The target is a DUF3293 domain-containing protein from Vibrio.

Target sequence: MNMTNPLLNAYVNVCFRLSEQDLADWRGDTAVIITAWNPRSVRLAQFQNHQRNHALKSDLEHFRMFKLLVGNENFDWFEESYWVDISLKGGLTLAEKYQQNAIYWVDKKQVFLVYSVDKQLIYIGEIDDFLP

Starting minibinder sequence: GAEDYPNLEDFYRAVLANPEARRITEEYVASPDGELQRSIPRGRFASEDEYLAAALGLYADEIADRLEAAGSPESLRFAEGLRHPEDFPP

Structure prediction before any mutation:
């Protein structure tokens, strides 16, 4: 019997580290959380990931956004990411460009994991659940 | 320019070897704006240089702004490189 897939639990056990001021100043109802780090979940060297995220930031230059880290509770792994005032469709287009398997969608206080391959939205919790 | 370095990592190393650029990076990380970098456990990094190199990536444009304000010829060259990491060899 397969009771729980340990990898599924890893997807729901992420933490967002961000500036409380950036979140407090956010005026939109929605956002995409996206990174260009580690295409197709293949770990790259940190400097390669920085080059990729700079390219992503350039693609996002006309949107409101702020930086955050998405990682595990201890932040011994993490990905530098952007919280962006872009449509879900726009975010998924960029996820494909940067070979990202999934992005996060935030609608009001609800957080969804969204897979690039089938665009399935999976509710994973409220925003406060991810803020340590 | 960017072609003078084997890759972005070697460029970051050159930035951190310069006393003025290193001090500017350290001061940015210590400032209120460096909160996100300081939230990363130091044990995640093998050395102070690796920690500061992560900060150069996270805050490339912001540190470039400070290097431009400093205005020395070398700080201006470092700022240009930080603003265009895509220009470095793979």

All structures and effects on binding described here come from computational prediction, not from measurement.

## Candidate 1

Changing binder leucine 58 to isoleucine and arginine 83 to asparagine is computed to be strongly unfavorable. In helix 4, Ile58 keeps the backbone hydrogen bond to target Lys67 but loses leucine's packing against target Glu80, perhaps because it branches closer to the backbone. In helix 5, Asn83 only grazes target His54, with which Arg83 forms a backbone hydrogen bond.

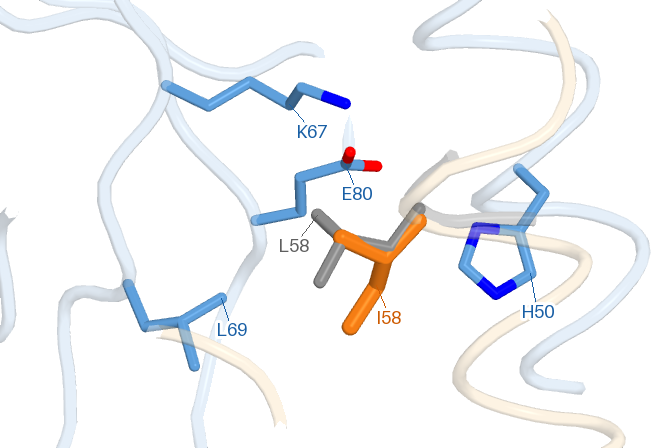
Leucine 58 to isoleucine, with the old side chain gray, the new one orange, and target His50, Lys67, Leu69 and Glu80 blue. In every panel, a dashed line is a polar contact in that particular model; the text counts only contacts that most of the models share.

## Candidate 2

With binder leucine 36 changed to tryptophan and leucine 58 to lysine, the design is far inferior by the score. The model cannot place it confidently on the target. In the baseline, Leu36 of helix 3 rests on the target's strand residues Arg17, Lys67, Leu68 and Leu69. Tryptophan may be too bulky there, and Lys58 would bring a positive charge near target Lys67.

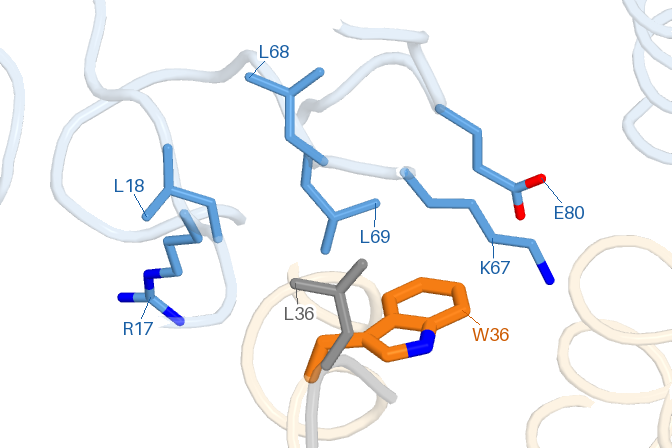
Leucine 36 to tryptophan, overlaid on the baseline pose near target Arg17, Lys67, Leu68 and Leu69.

## Candidate 3

Binder leucine 36 to glutamate, with glycine 57 to glutamine, is computed to be highly unfavorable. No reliable binding arrangement emerges. Glutamate would put a charge against the target's leucines, while glutamine needs room in helix 4 where Gly57 just brushes target His50 and Glu80. Either could be responsible.

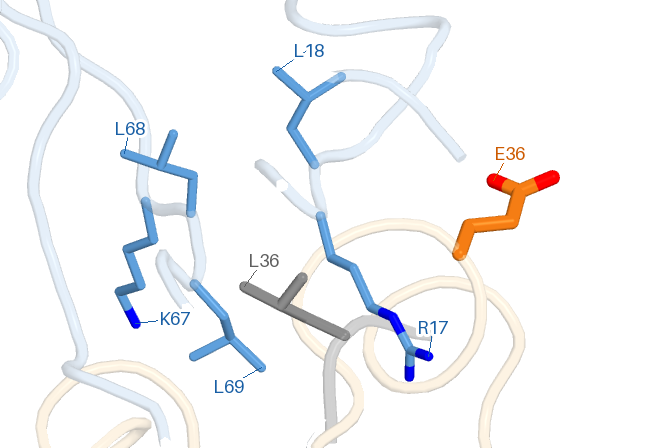
Leucine 36 to glutamate, overlaid on the baseline pose near target Arg17, Lys67, Leu68 and Leu69.

## Candidate 4

Changing binder leucine 36 to tyrosine and alanine 54 to leucine gives a much inferior design by the score. Its placement is uncertain, so new contacts cannot be read. The tyrosine ring may fit Leu36's site poorly, but the larger side chain at 54, in helix 4 near target Gln46, His50 and Glu80, could also contribute.

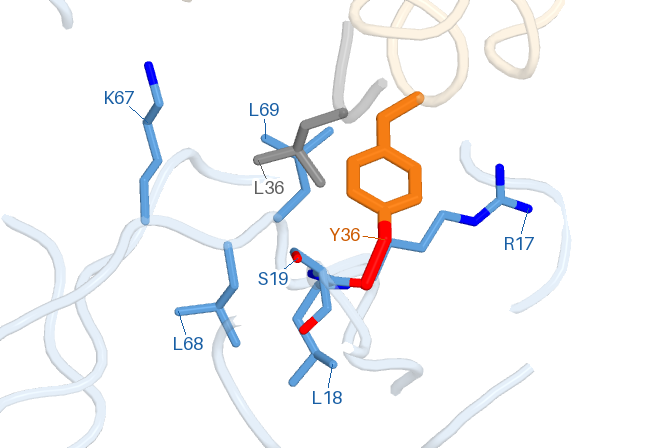
Leucine 36 to tyrosine, with target Arg17, Leu18, Lys67, Leu68 and Leu69.

## Candidate 5

Binder glycine 57 to arginine and tyrosine 59 to histidine are together computed to be very unfavorable. The model finds no convincing complex. Both original residues make only glancing contacts, Tyr59 with target Lys67. As with glutamine earlier, a long side chain at 57 may lack room.

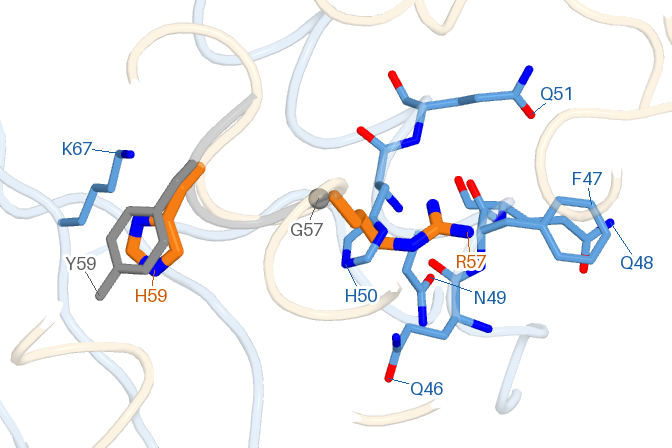
Glycine 57 to arginine and tyrosine 59 to histidine, overlaid on the baseline pose near target Phe47, His50, Gln51 and Lys67.

## Candidate 6

By the score, changing binder leucine 36 to glycine and arginine 44 to glutamine is greatly inferior. Gly36 has no side chain to cover the target's strands and makes no lasting contact. In the binder's loop, Gln44 still packs against target Asp76 and Phe78, although its hydrogen bond moves from the backbone of Asp76 to that of Phe75. Binder Glu62 also loses its salt bridge to target Lys67. The missing leucine is a plausible main cause.

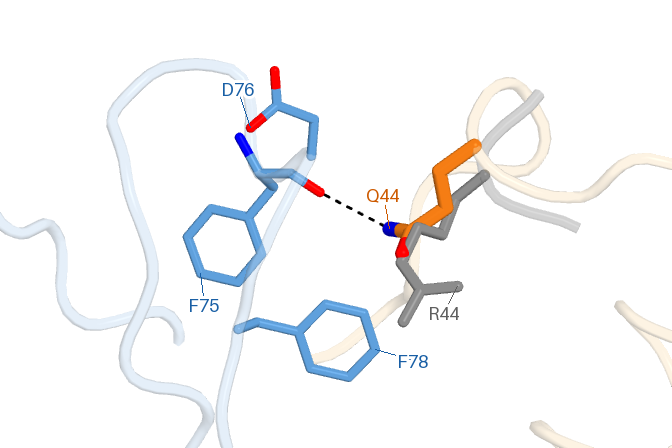
Arginine 44 to glutamine, with target Phe75, Asp76 and Phe78.

## Candidate 7

Changing binder glutamate 35 to glutamine and proline 41 to histidine is computed to be sharply unfavorable. The binder has no dependable placement. Glu35 in helix 3 only skims target Ser19, whereas Pro41 lies against target Phe75. Histidine may disturb both that packing and the loop shape that proline's ring constrains.

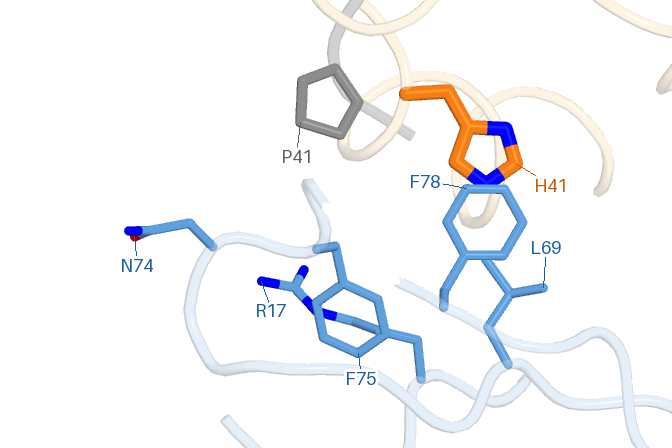
Proline 41 to histidine, with target Asn74, Phe75 and Phe78.

## Candidate 8

Binder leucine 8 to histidine, paired with glutamate 9 to valine, is inferior by the score. Both original residues sit in helix 1 and pack against Phe47 on a target helix. His8 keeps that contact but loses the one to target Gln51, and the shorter Val9 has no consistent contact. Reduced coverage of this helix may explain the decline.

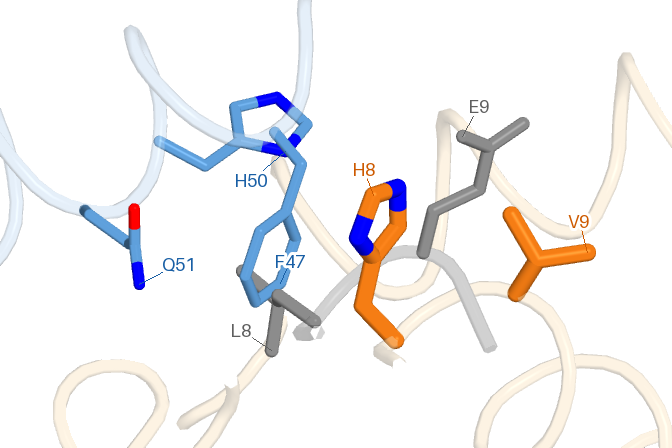
Leucine 8 to histidine and glutamate 9 to valine, with target Phe47, His50 and Gln51.

## Candidate 9

Changing binder isoleucine 40 to leucine and leucine 58 to methionine is computed to be favorable, and both changes enter the baseline. Leu40, in the loop, packs against target Leu69 and Phe78 as isoleucine does. Met58 retains the backbone hydrogen bond to target Lys67 and the packing on Glu80. The unchanged partners leave the gain unexplained, though these nonpolar side chains may simply fit more closely.

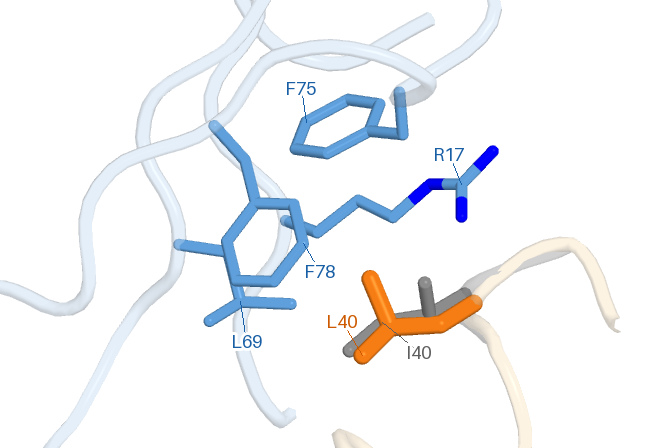
Isoleucine 40 to leucine, with target Arg17, Leu69, Phe75 and Phe78.

## Candidate 10

With binder leucine 8 changed to methionine and aspartate 61 to glutamate, the candidate is inferior to the new baseline by the score. Met8 preserves the packing on target Phe47 and Gln51. In helix 4, however, Glu61 loses aspartate's salt bridge to target Lys57 and its hydrogen bond to target His54. The charge is the same, which suggests that side-chain length matters here.

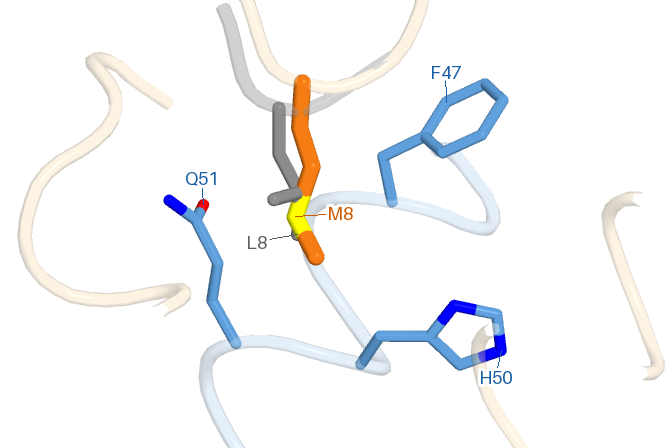
Leucine 8 to methionine, with target Phe47, His50 and Gln51.

## Candidate 11

Binder glutamate 35 to aspartate and arginine 83 to valine are jointly computed to be heavily unfavorable. Asp35 loses a faint contact with target Ser19, Val83 keeps the backbone hydrogen bond to target His54, and binder Pro85 stops packing on target Gln51. With other contacts gained elsewhere, these small shifts do not account for so large a drop.

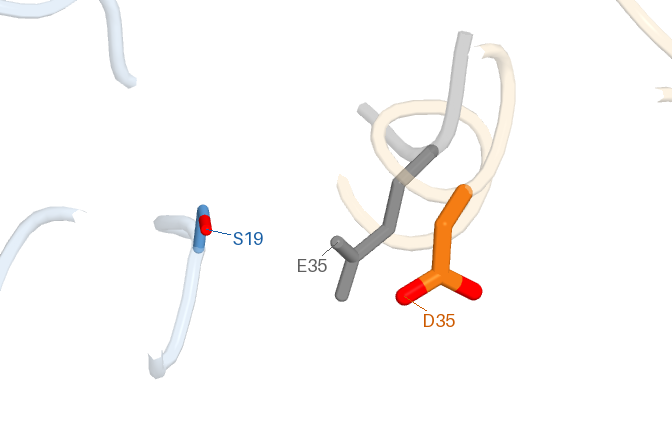
Glutamate 35 to aspartate, with target Ser19.

## Candidate 12

Changing binder alanine 54 to phenylalanine and aspartate 61 to asparagine is computed to be unfavorable. Phe54 adds packing against target Trp37, Gln46 and Phe78. Neutral Asn61 gives up the salt bridge to target Lys57 and the hydrogen bond to target His54, and binder Glu62 loses its salt bridge to target Lys67. The polar losses may outweigh the added packing.

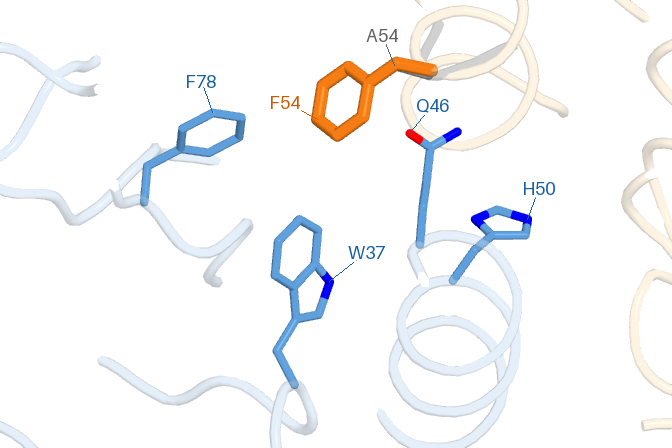
Alanine 54 to phenylalanine, with target Trp37, Gln46, His50 and Phe78.

## Candidate 13

Binder glutamate 9 to leucine, with glutamate 62 to tyrosine, is far inferior by the score. The prediction does not settle on a trustworthy complex. In the baseline, Glu62 of helix 4 forms salt bridges with target Lys57 and Lys67, which uncharged tyrosine cannot do. The part played by Leu9, at the position facing target Phe47, is unknown.

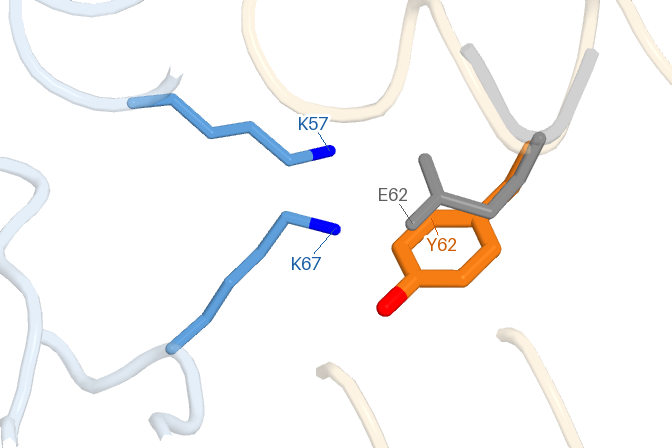
Glutamate 62 to tyrosine, overlaid on the baseline pose near target Lys57 and Lys67.

## Candidate 14

Changing binder glutamate 35 to asparagine and glutamate 62 to aspartate is computed to be strongly unfavorable. The binder's position is again uncertain. Aspartate keeps the charge but may be too short to reach the two target lysines. Position 35 is also suspect despite its slight contact, since every candidate altering it fares much worse.

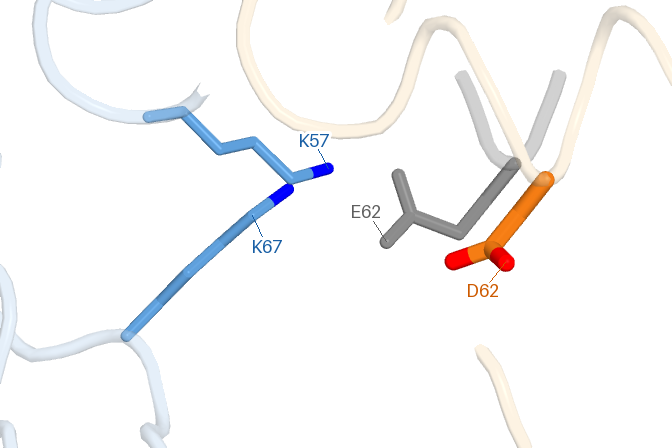
Glutamate 62 to aspartate, with target Lys57 and Lys67.

## Candidate 15

By the score, binder arginine 44 to asparagine with methionine 58 to phenylalanine is much inferior. Asn44 packs on target Asp76 in place of Phe78. Phe58 keeps methionine's contacts and adds packing on target Lys67 and Leu69, but binder Leu36 loses target Arg17, Leu18 and Lys67. The ring may be displacing Leu36 from the surface they share.

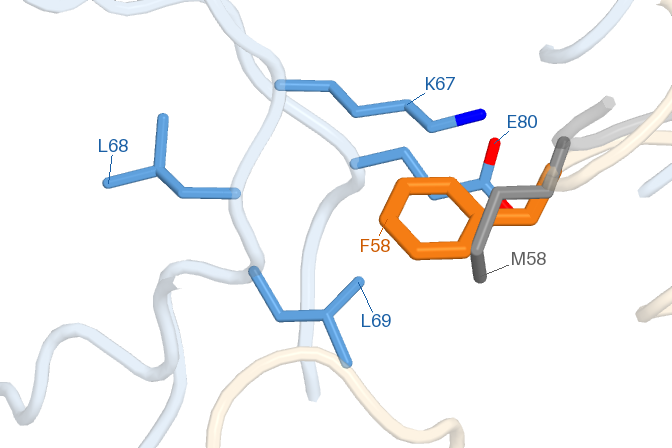
Methionine 58 to phenylalanine, with target Lys67, Leu68, Leu69 and Glu80.

## Candidate 16

Changing binder threonine 25 to valine and alanine 54 to glutamate is computed to be favorable, and both changes are carried forward. Position 25, in helix 2, has no persistent target contact before or after. Glu54 packs against target Trp37 and Phe78 and hydrogen-bonds to Gln46, while binder Tyr12 gains packing and a hydrogen bond with target His50. These additions may outweigh Glu54's proximity to the like-charged target Glu80, although Val25 could help indirectly.

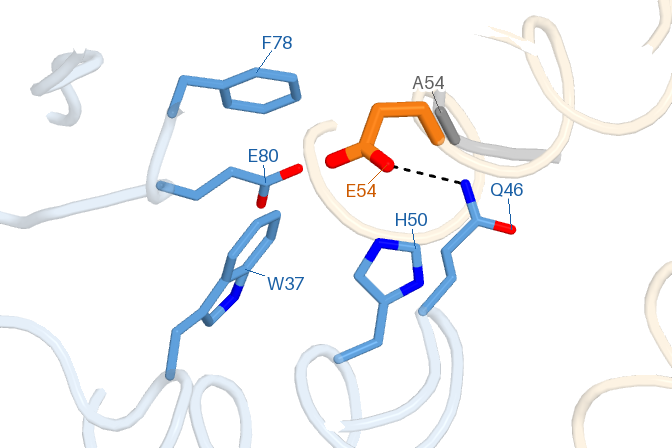
Alanine 54 to glutamate, with target Trp37, Gln46, His50, Phe78 and Glu80.

## What the predictions favor

The best design is candidate 16, which carries Val25, Leu40, Glu54 and Met58. It is far superior to the starting design by the score, and its interface is predicted with confidence.

Final sequence: GAEDYPNLEDFYRAVLANPEARRIVEEYVASPDGELQRSLPRGRFASEDEYLAEALGMYADEIADRLEAAGSPESLRFAEGLRHPEDFPP

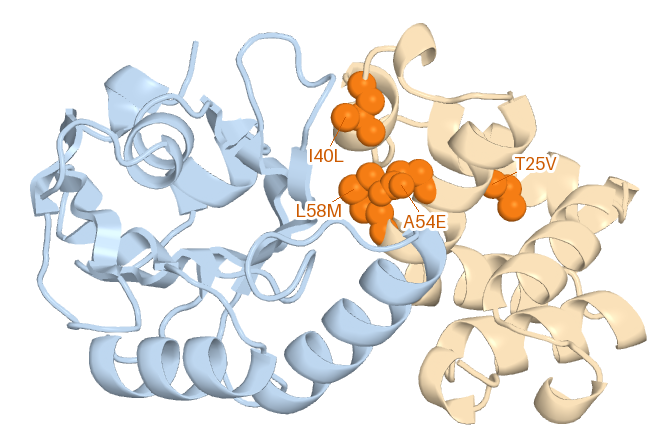
The final complex, with the target pale blue, the binder pale orange and the side chains that differ from the start as orange spheres.

Every candidate pairs two changes, so preferences at single positions are inferences. Against the target's strands, the predictions favor medium-sized nonpolar binder residues: Leu36 on Arg17, Leu18 and Lys67, Leu40 on Leu69 and Phe78, and Met58 on Lys67 and Glu80. Binder Pro41 and Arg44 cover the target's Phe75, Asp76 and Phe78.

Target Lys57 and Lys67 appear to want acidic partners of particular lengths, aspartate at binder position 61 and glutamate at 62. Binder Glu54 offers both packing and a hydrogen bond near target Trp37, Gln46 and Phe78. Along the target's helical face, binder Leu8 and Glu9 cover Phe47, Tyr12 meets His50, and Pro85, Glu86 and Phe88 hydrogen-bond with Gln51 or His54.

In the binder, the predictions argue against aromatic, acidic or glycine residues at 36, isoleucine, lysine or phenylalanine at 58, long side chains at 57, and neutralizing or resizing the acids at 61 and 62. They also favor keeping Glu35 and Arg83, although the contacts do little to explain why.